Client: The target is the sulfurtransferase complex subunit TusB from Pseudoalteromonas: MNNQVINNATLHILSKPITKTEYKKLRDIKNDSDCVLFTRDACYSLLAPHIDISSVIALDIDCEARGIKNEVINLIDYKQWVDLALQYKNILSW

The starting antibody Fv is: VH: QVHLVQSGSELKKPGASVKVSCKASGYTFTSHSIKWVRQAPGQGLEWMGWISPSSGNTAYAQGFTGRFVFSLDTSVDTAFLEISSLKTEDTGIYYCATDRRSDDDDSFNSYWALDVWGRGTLVTVSS VL: QSVLTQPPSASGTPGQSVNISCSGSSSNKGSPNVYWYQQLPGTAPKLLIYRNKERPSGVPDRFSGSKSDTSASLAISGLRSEDEADYYCATTAYNLIYLLFGGGTKLTVL

Structure prediction before any mutation:
């Protein structure tokens, strides 16, 4: 019930495939309290070796719709996405 | 190659304060967060939270949001846990731990794979 | 809060196999990764399994991990007396900013 306080944190939302260079730029600017969420066609990038799939989250229905299955991927549903949006003061779309 | 060296045992009275140190070596200190775990006598592992040397950000688990403070001194690659207004229930072993991250662009570690641990610091709070 | 449930104890005889279960709460929804730690008496925990089934260098293959939607299991085959320890499972919150430990299982080798 009690939630950790998340100060100066950003929810990064990806909706299209991300290149190795773009992802490196994201890693360089994000901090450890930030959350990276893969949605829509960004989920295809979870198949690439430059993504540490254990350190990011992805929308379950978007992965399912694209046939992306891997037990290591951290899946969330829409309800959990809404909860994240309420926890983070900054939201950044890529 | 990555080592975490913790300060020695502490014996304190209720109401005092303690500051446990965790000195890192074998890597760039700002590359990895320091995680803190408590173990009360005869009990299991209890997650306390973490501090990031790169951002200074902290996260504390429920129950550790008051008297427990994580801090850093990057000039000596050291993380600290300070506990104020000590209570007898604070008695336990306090561990620092870290993950290992690859510097390789194509290689990633699991952030929560805590594969390097300090030996622990016993804090005893007794009247 | 979510609770990871482990049996408080487990036992086996040398050469046999044992499974230690880790059953989840709502934190298993969305398939959170599971980690296992071994704690030998009087020592710091040691990472045994990460990302459900991966072994760090130096962990023998007689230790194996598995996960389903609601639970995880650590299997130890070819039991040895040195396997007598406490074993903890752990998972992350769905936002990946904190870890949750199970209550631990004391393994006795008879």
């Amino acid at each position: 019930m009690n939630n950790q306080v998340i100060n100066n944190a950003t929810l990064h939302i990806l909706s299209k495939p991300i290149t190795k260079t773009e992802y490196k730029k994201l890693r360089d600017i994000k901090n450890d309290s930030d959350c990276v969420l893969f949605t829509r066609d960004a989920c295809y990038s979870l198949l690439a070796p430059h993504i540490d799939i254990s350190s990011v989250i992805a929308l379950d229905i978007d992965c399912e719709a694209r046939g992306i299955k891997n037990e290591v991927i951290n899946l969330i549903d829409y309800k959990q996405w809404v909860d994240l949006a309420l926890q983070y003061k900054n939201i950044l779309s890529w | 190659q990555v080592h975490l060296v913790q300060s020695g045992s502490e014996l304190k009275k209720p109401g005092a304060s303690v500051k446990v140190s965790c000195k890192a070596s074998g890597y760039t200190f700002t590359s990895h967060s320091i995680k803190w775990v408590r173990q009360a006598p005869g009990q299991g592992l209890e997650w306390m939270g973490w501090i990031s040397p790169s951002s200074g950000n902290t996260a504390y688990a429920q129950g550790f949001t008051g008297r427990f403070v994580f801090s850093l001194d990057t000039s000596v690659d050291t993380a600290f846990l300070e506990i104020s207004s000590l209570k007898t229930e604070d008695t336990g072993i306090y561990y620092c731990a870290t993950d290992r991250r690859s510097d390789d662009d194509d290689s990633f570690n699991s952030y929560w794979a805590l594969d390097v641990w300090g030996r622990g610091t016993l804090v005893t709070v007794s009247s | 809060q979510s609770v990871l449930t482990q049996p408080p104890s487990a036992s086996g005889t040398p050469g046999q196999s044992v499974n230690i279960s880790c059953s989840g709460s709502s934190s298993n929804k969305g398939s959170p990764n599971v980690y296992w730690y071994q704690q030998l008496p009087g020592t710091a925990p040691k990472l045994l399994i990460y990302r459900n089934k991966e072994r760090p260098s130096g962990v023998p293959d007689r230790f194996s991990g598995s996960k389903s939607d609601t639970s995880a299991s650590l299997a130890i085959s070819g039991l040895r007396s040195e396997d007598e320890a406490d074993y903890y499972c752990a998972t992350t919150a769905y936002n990946l900013i904190y870890l949750l430990f199970g209550g631990g299982t004391k393994l006795t080798v008879l």

Consultant: Every structure here is modelled, and every binding effect is predicted rather than measured.

Client: Numbering each chain sequentially, with H: for heavy, L: for light and target residues unprefixed, what's your verdict on threonine in place of H:Ser52 with aspartate in place of L:Asn52: help, hindrance or neither?

Consultant: H:Ser52 hydrogen-bonds to Asp32, while L:Asn52 grazes Glu71 and Val72. A predicted hindrance, so the starting design remains the parent. No reliable pose emerges, though aspartate might repel Glu71.

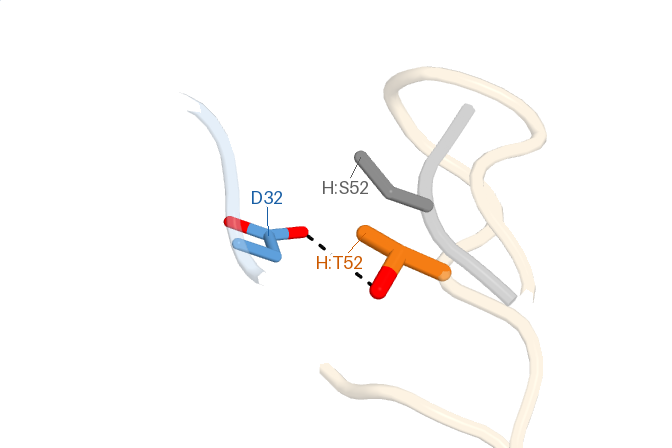
Threonine in place of H:Ser52 near Asp32, with the old side chain gray, the new orange and the target blue. Throughout, dashed lines are the polar contacts of just the one model drawn; the text counts only contacts that most of the models share.

Client: Can I order tryptophan in place of L:Tyr94 without worrying about losing binding?

Consultant: That CDR-L3 tyrosine rests against Ile76, Gln80 and Leu84. Yes, predicted binding improves, making this the parent. Tryptophan keeps those contacts and adds Asp83, probably because its larger ring covers more of the helix. Elsewhere, H:Ser33 and L:Pro32 gain contacts, while L:Asn33 loses its hydrogen bond to Asn74.

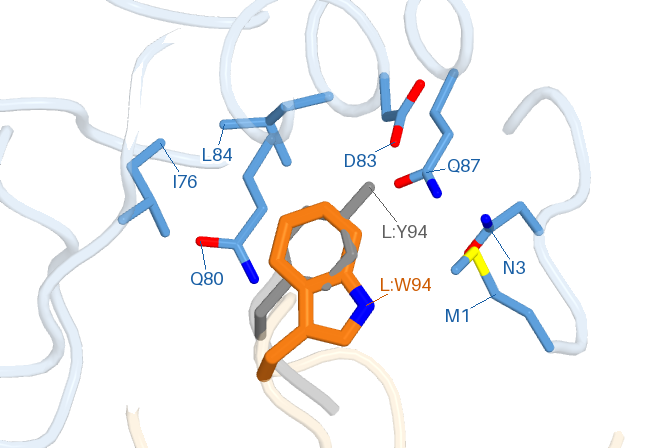
Tryptophan in place of L:Tyr94, with Ile76, Gln80, Asp83 and Leu84.

Client: What are tryptophan in place of H:Ser107, arginine in place of H:Asn109 and alanine in place of L:Leu96 likely to do?

Consultant: In CDR-H3, H:Ser107 has no stable partner and H:Asn109 brushes Asp52; L:Leu96 nestles against Ser55, Val56, Ile57 and Asn74. Likely diminish binding greatly, by prediction. There's no trustworthy pose, but alanine may leave a gap where leucine fits.

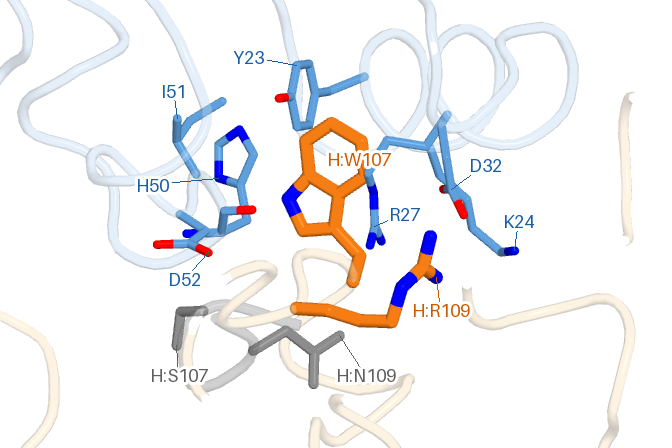
Tryptophan in place of H:Ser107 and arginine in place of H:Asn109, overlaid on the parent's pose near Arg27 and Asp52.

Client: Does lysine in place of H:Ser33, with glutamine in place of L:Asn95, help or hinder?

Consultant: The serine's backbone hydrogen-bonds to Asp32, and the asparagine bonds to Gln87. A large predicted hindrance. Longer side chains may disrupt those bonds, but without a dependable pose neither can be singled out.

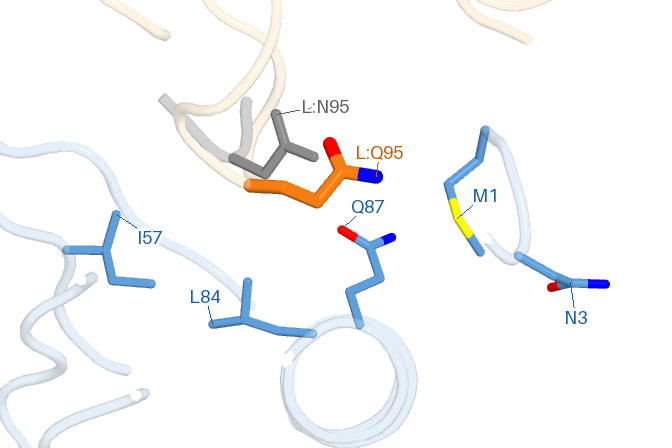
Glutamine in place of L:Asn95, with Leu84 and Gln87.

Client: Can I safely order asparagine in place of H:Ser52, tyrosine in place of H:Asn109 and serine in place of L:Leu96?

Consultant: In this parent, the first two only skim Asp32 and Asp52 respectively, while the leucine sits against Val56 and Ile57. No, predicted binding drops sharply. The pose is uncertain, but losing leucine's nonpolar bulk is again a suspect.

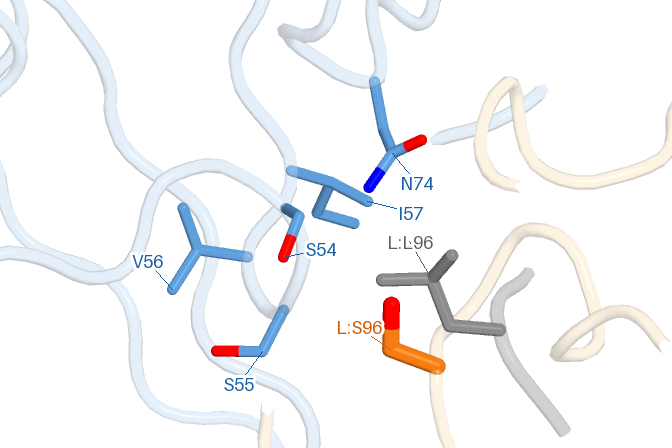
Serine in place of L:Leu96, with Val56, Ile57 and Asn74.

Client: What's aspartate in place of H:Ser107, with alanine in place of L:Leu96, likely to do?

Consultant: Only the leucine has steady contacts, along Ser55 to Ile57 and at Asn74. Expect much weaker binding, with no settled pose. Removing this leucine is the common thread in three large losses.

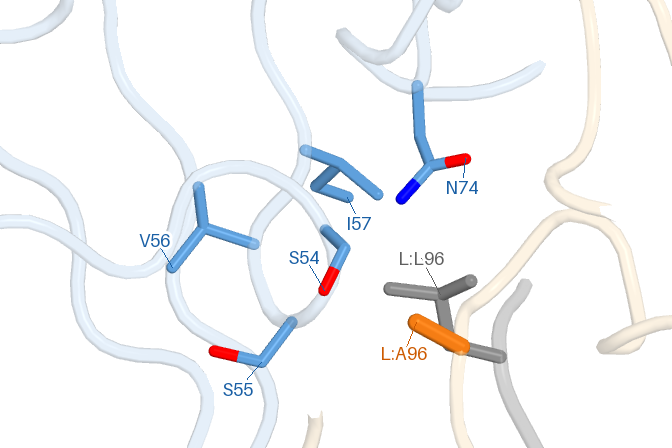
Alanine in place of L:Leu96, with Ser55, Val56 and Ile57.

Client: Your verdict on methionine in place of L:Asn33 and serine in place of L:Asn52?

Consultant: L:Asn33, in CDR-L1, hydrogen-bonds to Val72's backbone; L:Asn52 just reaches Glu71 and Val72. A predicted hindrance. The pose is unresolved, but methionine lacks the amide for that bond, which may matter.

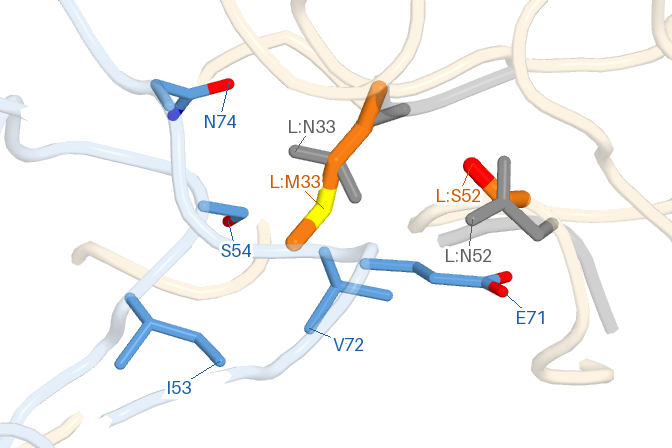
Methionine in place of L:Asn33 and serine in place of L:Asn52, with Glu71 and Val72.

Client: Can I order proline in place of L:Arg51 without losing binding?

Consultant: That CDR-L2 arginine forms a salt bridge with Asp52 and leans on Ser54. No, binding is expected to drop. Proline holds neither contact, and the pose shifts: H:Phe108 meets Ser55, but H:Ser33 and L:Pro32 lose contacts. Lost charge, shorter reach or a stiffer backbone could be responsible.

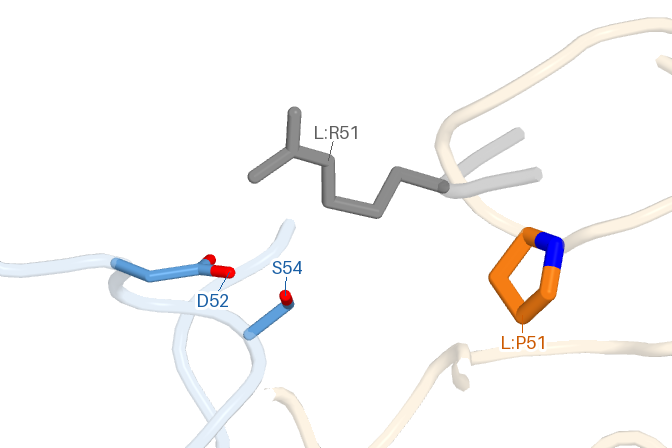
Proline in place of L:Arg51, with Asp52 and Ser54.

Client: What should I expect from threonine in place of H:Ser52 with glycine in place of L:Asn52?

Consultant: The serine lightly touches Asp32, the asparagine Glu71 and Val72. Diminished binding is predicted. Threonine still grazes Asp32, glycine has no steady partner, and L:Asn33 loses packing against Val72, although H:Asn109 engages Asp52. Every variant replacing either residue has fared worse, but none isolates the cause.

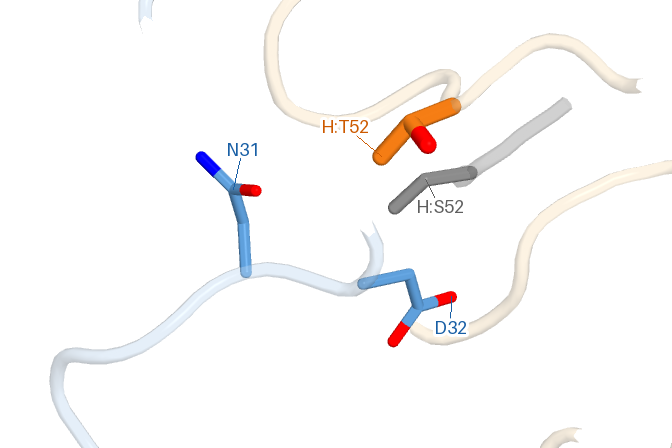
Threonine in place of H:Ser52, with Asn31 and Asp32.

Client: Is threonine in place of H:Asn57, with glutamine in place of H:Ser107, a help or a hindrance?

Consultant: H:Asn57, in CDR-H2, hydrogen-bonds to Ser33 and the backbone of Asn7 and Asn8; H:Ser107 lacks a partner. Neither, really, in the prediction, so the parent stays. Threonine rests on Ser33, glutamine brushes Pro49 and H:Asn109 settles against Asp52, perhaps offsetting the lost bonds.

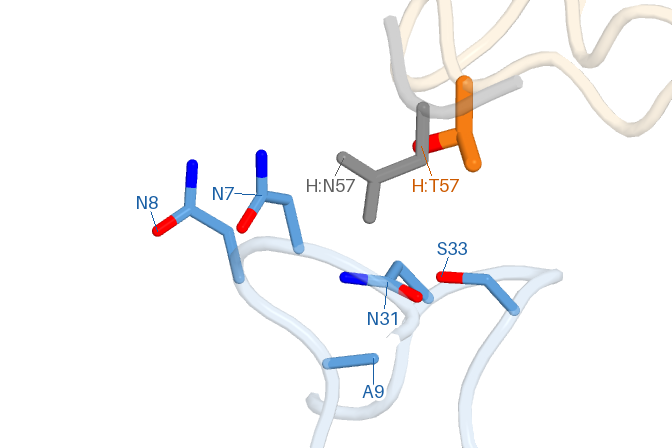
Threonine in place of H:Asn57, with Asn7, Asn8 and Ser33.

Client: Can I safely order aspartate in place of H:Asn57, tyrosine in place of H:Asn109 and leucine in place of L:Ile97?

Consultant: H:Asn57 makes those same bonds, H:Asn109 skims Asp52, and L:Ile97 grazes Ile6 and Gln87. Yes, predicted binding improves greatly, and this becomes the parent. Aspartate bonds to the backbone of Asn7, Asn8 and Ala9, and both it and leucine press against Ile6. Tyrosine makes only glancing contact, while H:Ser54 and H:Ser55 gain hydrogen bonds. A carboxylate plausibly suits a run of backbone NH groups, but the credit can't be divided.

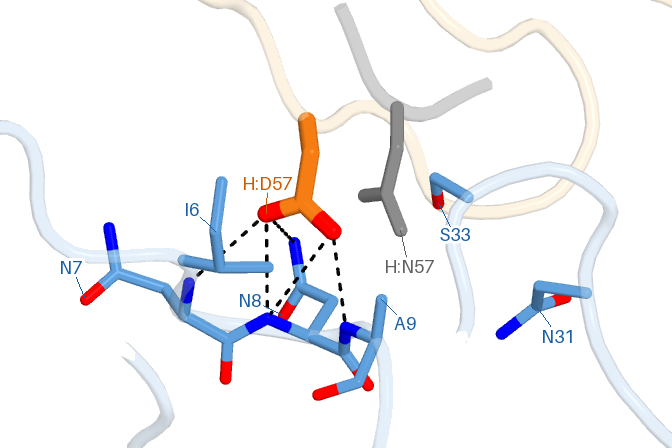
Aspartate in place of H:Asn57, with Ile6, Asn7, Asn8 and Ala9.

Client: What's serine in place of L:Leu96 likely to do alone?

Consultant: The leucine still contacts Ser55, Val56, Ile57 and Asn74. Likely a steep fall in predicted binding, with no convincing pose. This isolates the position: a small polar group apparently can't replace leucine's hydrophobic packing.

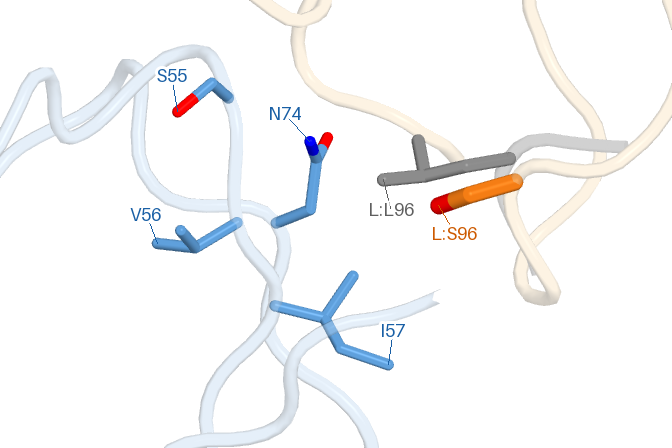
Serine in place of L:Leu96, with Ser55, Val56, Ile57 and Asn74.

Client: Your verdict on tyrosine in place of H:Ser110 and tyrosine in place of L:Trp94?

Consultant: The serine brushes Asp52, Ser54 and Ser55; the tryptophan covers Ile76, Gln80, Asp83 and Leu84. A predicted hindrance. H:Tyr110 finds no stable partner, H:Tyr111 loses its backbone bond to Ser55, and L:Tyr94 keeps only Ile76 and Gln80, consistent with a preference for the larger ring.

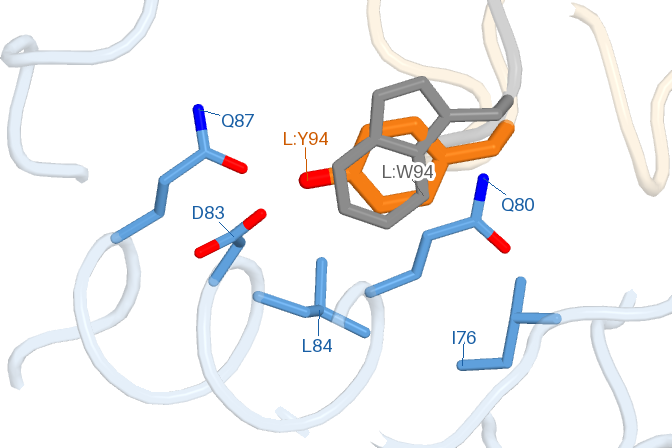
Tyrosine in place of L:Trp94, with Ile76, Gln80, Asp83 and Leu84.

Client: Can I order glycine in place of H:Ser54 and proline in place of H:Tyr111 without worry?

Consultant: The serine hydrogen-bonds to Asn31 and Asp32; the tyrosine lies against Asp32, its backbone bonding to Ser55. Yes, binding is predicted to improve, so both enter the parent. Yet glycine merely grazes Asn31, and proline Ser55. The contacts don't explain the gain; loop shape might.

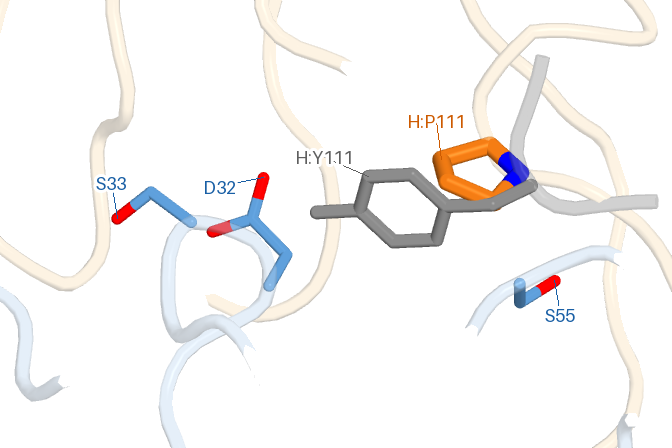
Proline in place of H:Tyr111, with Asp32, Ser33 and Ser55.

Client: What's glutamine in place of L:Asn33 likely to do?

Consultant: The asparagine sits against Val72 and bonds to its backbone. Likely weaken binding, the prediction says. Glutamine keeps those contacts, reaches Ser54 and bonds to Asn74, so the contacts leave the loss unexplained.

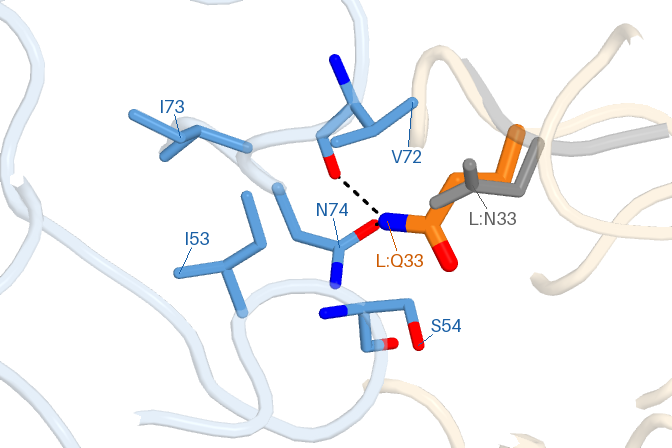
Glutamine in place of L:Asn33, with Ser54, Val72 and Asn74.

Client: And lysine in place of H:Ser31 alongside glutamine in place of L:Asn33: help, hindrance or neither?

Consultant: H:Ser31 skims Asp32, and L:Asn33 holds Val72. A predicted hindrance. Lysine only brushes Asp32, while glutamine again adds bonds and L:Lys53 gains a salt bridge with Glu71. Perhaps the longer amide costs more to hold still than its bonds repay.

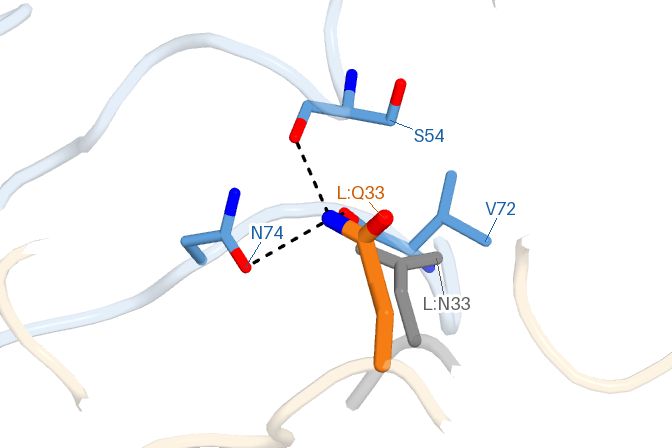
Glutamine in place of L:Asn33, beside Ser54, Val72 and Asn74.

Client: Which design comes out best?

Consultant: The one carrying H:Gly54, H:Asp57, H:Tyr109, H:Pro111, L:Trp94 and L:Leu97, predicted to bind far better than the start: VH: QVHLVQSGSELKKPGASVKVSCKASGYTFTSHSIKWVRQAPGQGLEWMGWISPGSGDTAYAQGFTGRFVFSLDTSVDTAFLEISSLKTEDTGIYYCATDRRSDDDDSFYSPWALDVWGRGTLVTVSS VL: QSVLTQPPSASGTPGQSVNISCSGSSSNKGSPNVYWYQQLPGTAPKLLIYRNKERPSGVPDRFSGSKSDTSASLAISGLRSEDEADYYCATTAWNLLYLLFGGGTKLTVL

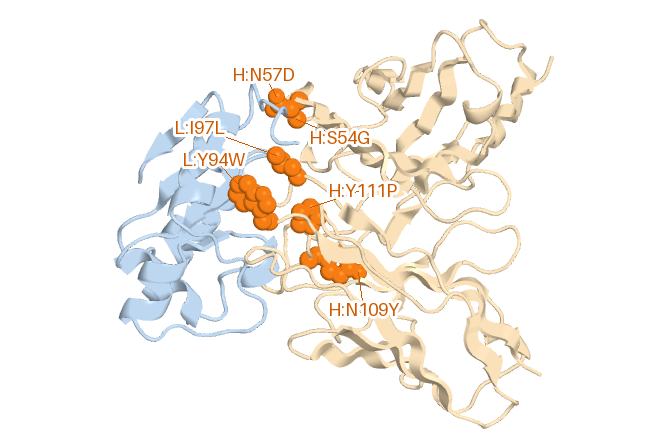
The final complex, with the target pale blue, the binder pale orange and changed side chains as orange spheres.

Client: So what does TusB want from a binder?

Consultant: The predictions favor hydrophobic bulk in CDR-L3, most clearly L:Leu96 against Val56 and Ile57, and L:Trp94 across Ile76 and the helix bearing Leu84. They also favor the short amide of L:Asn33 at Val72's backbone, and L:Arg51 over proline beside Ser54. Support for H:Asp57's carboxylate at the Asn7 to Ala9 backbone, L:Leu97 on Ile6, and H:Gly54 with H:Pro111 comes only from combined changes.

They argue against shrinking L:Leu96, lengthening L:Asn33, enlarging H:Ser33 and L:Asn95 together, or replacing H:Ser52 and L:Asn52 together. Extra contacts alone don't guarantee better predicted binding.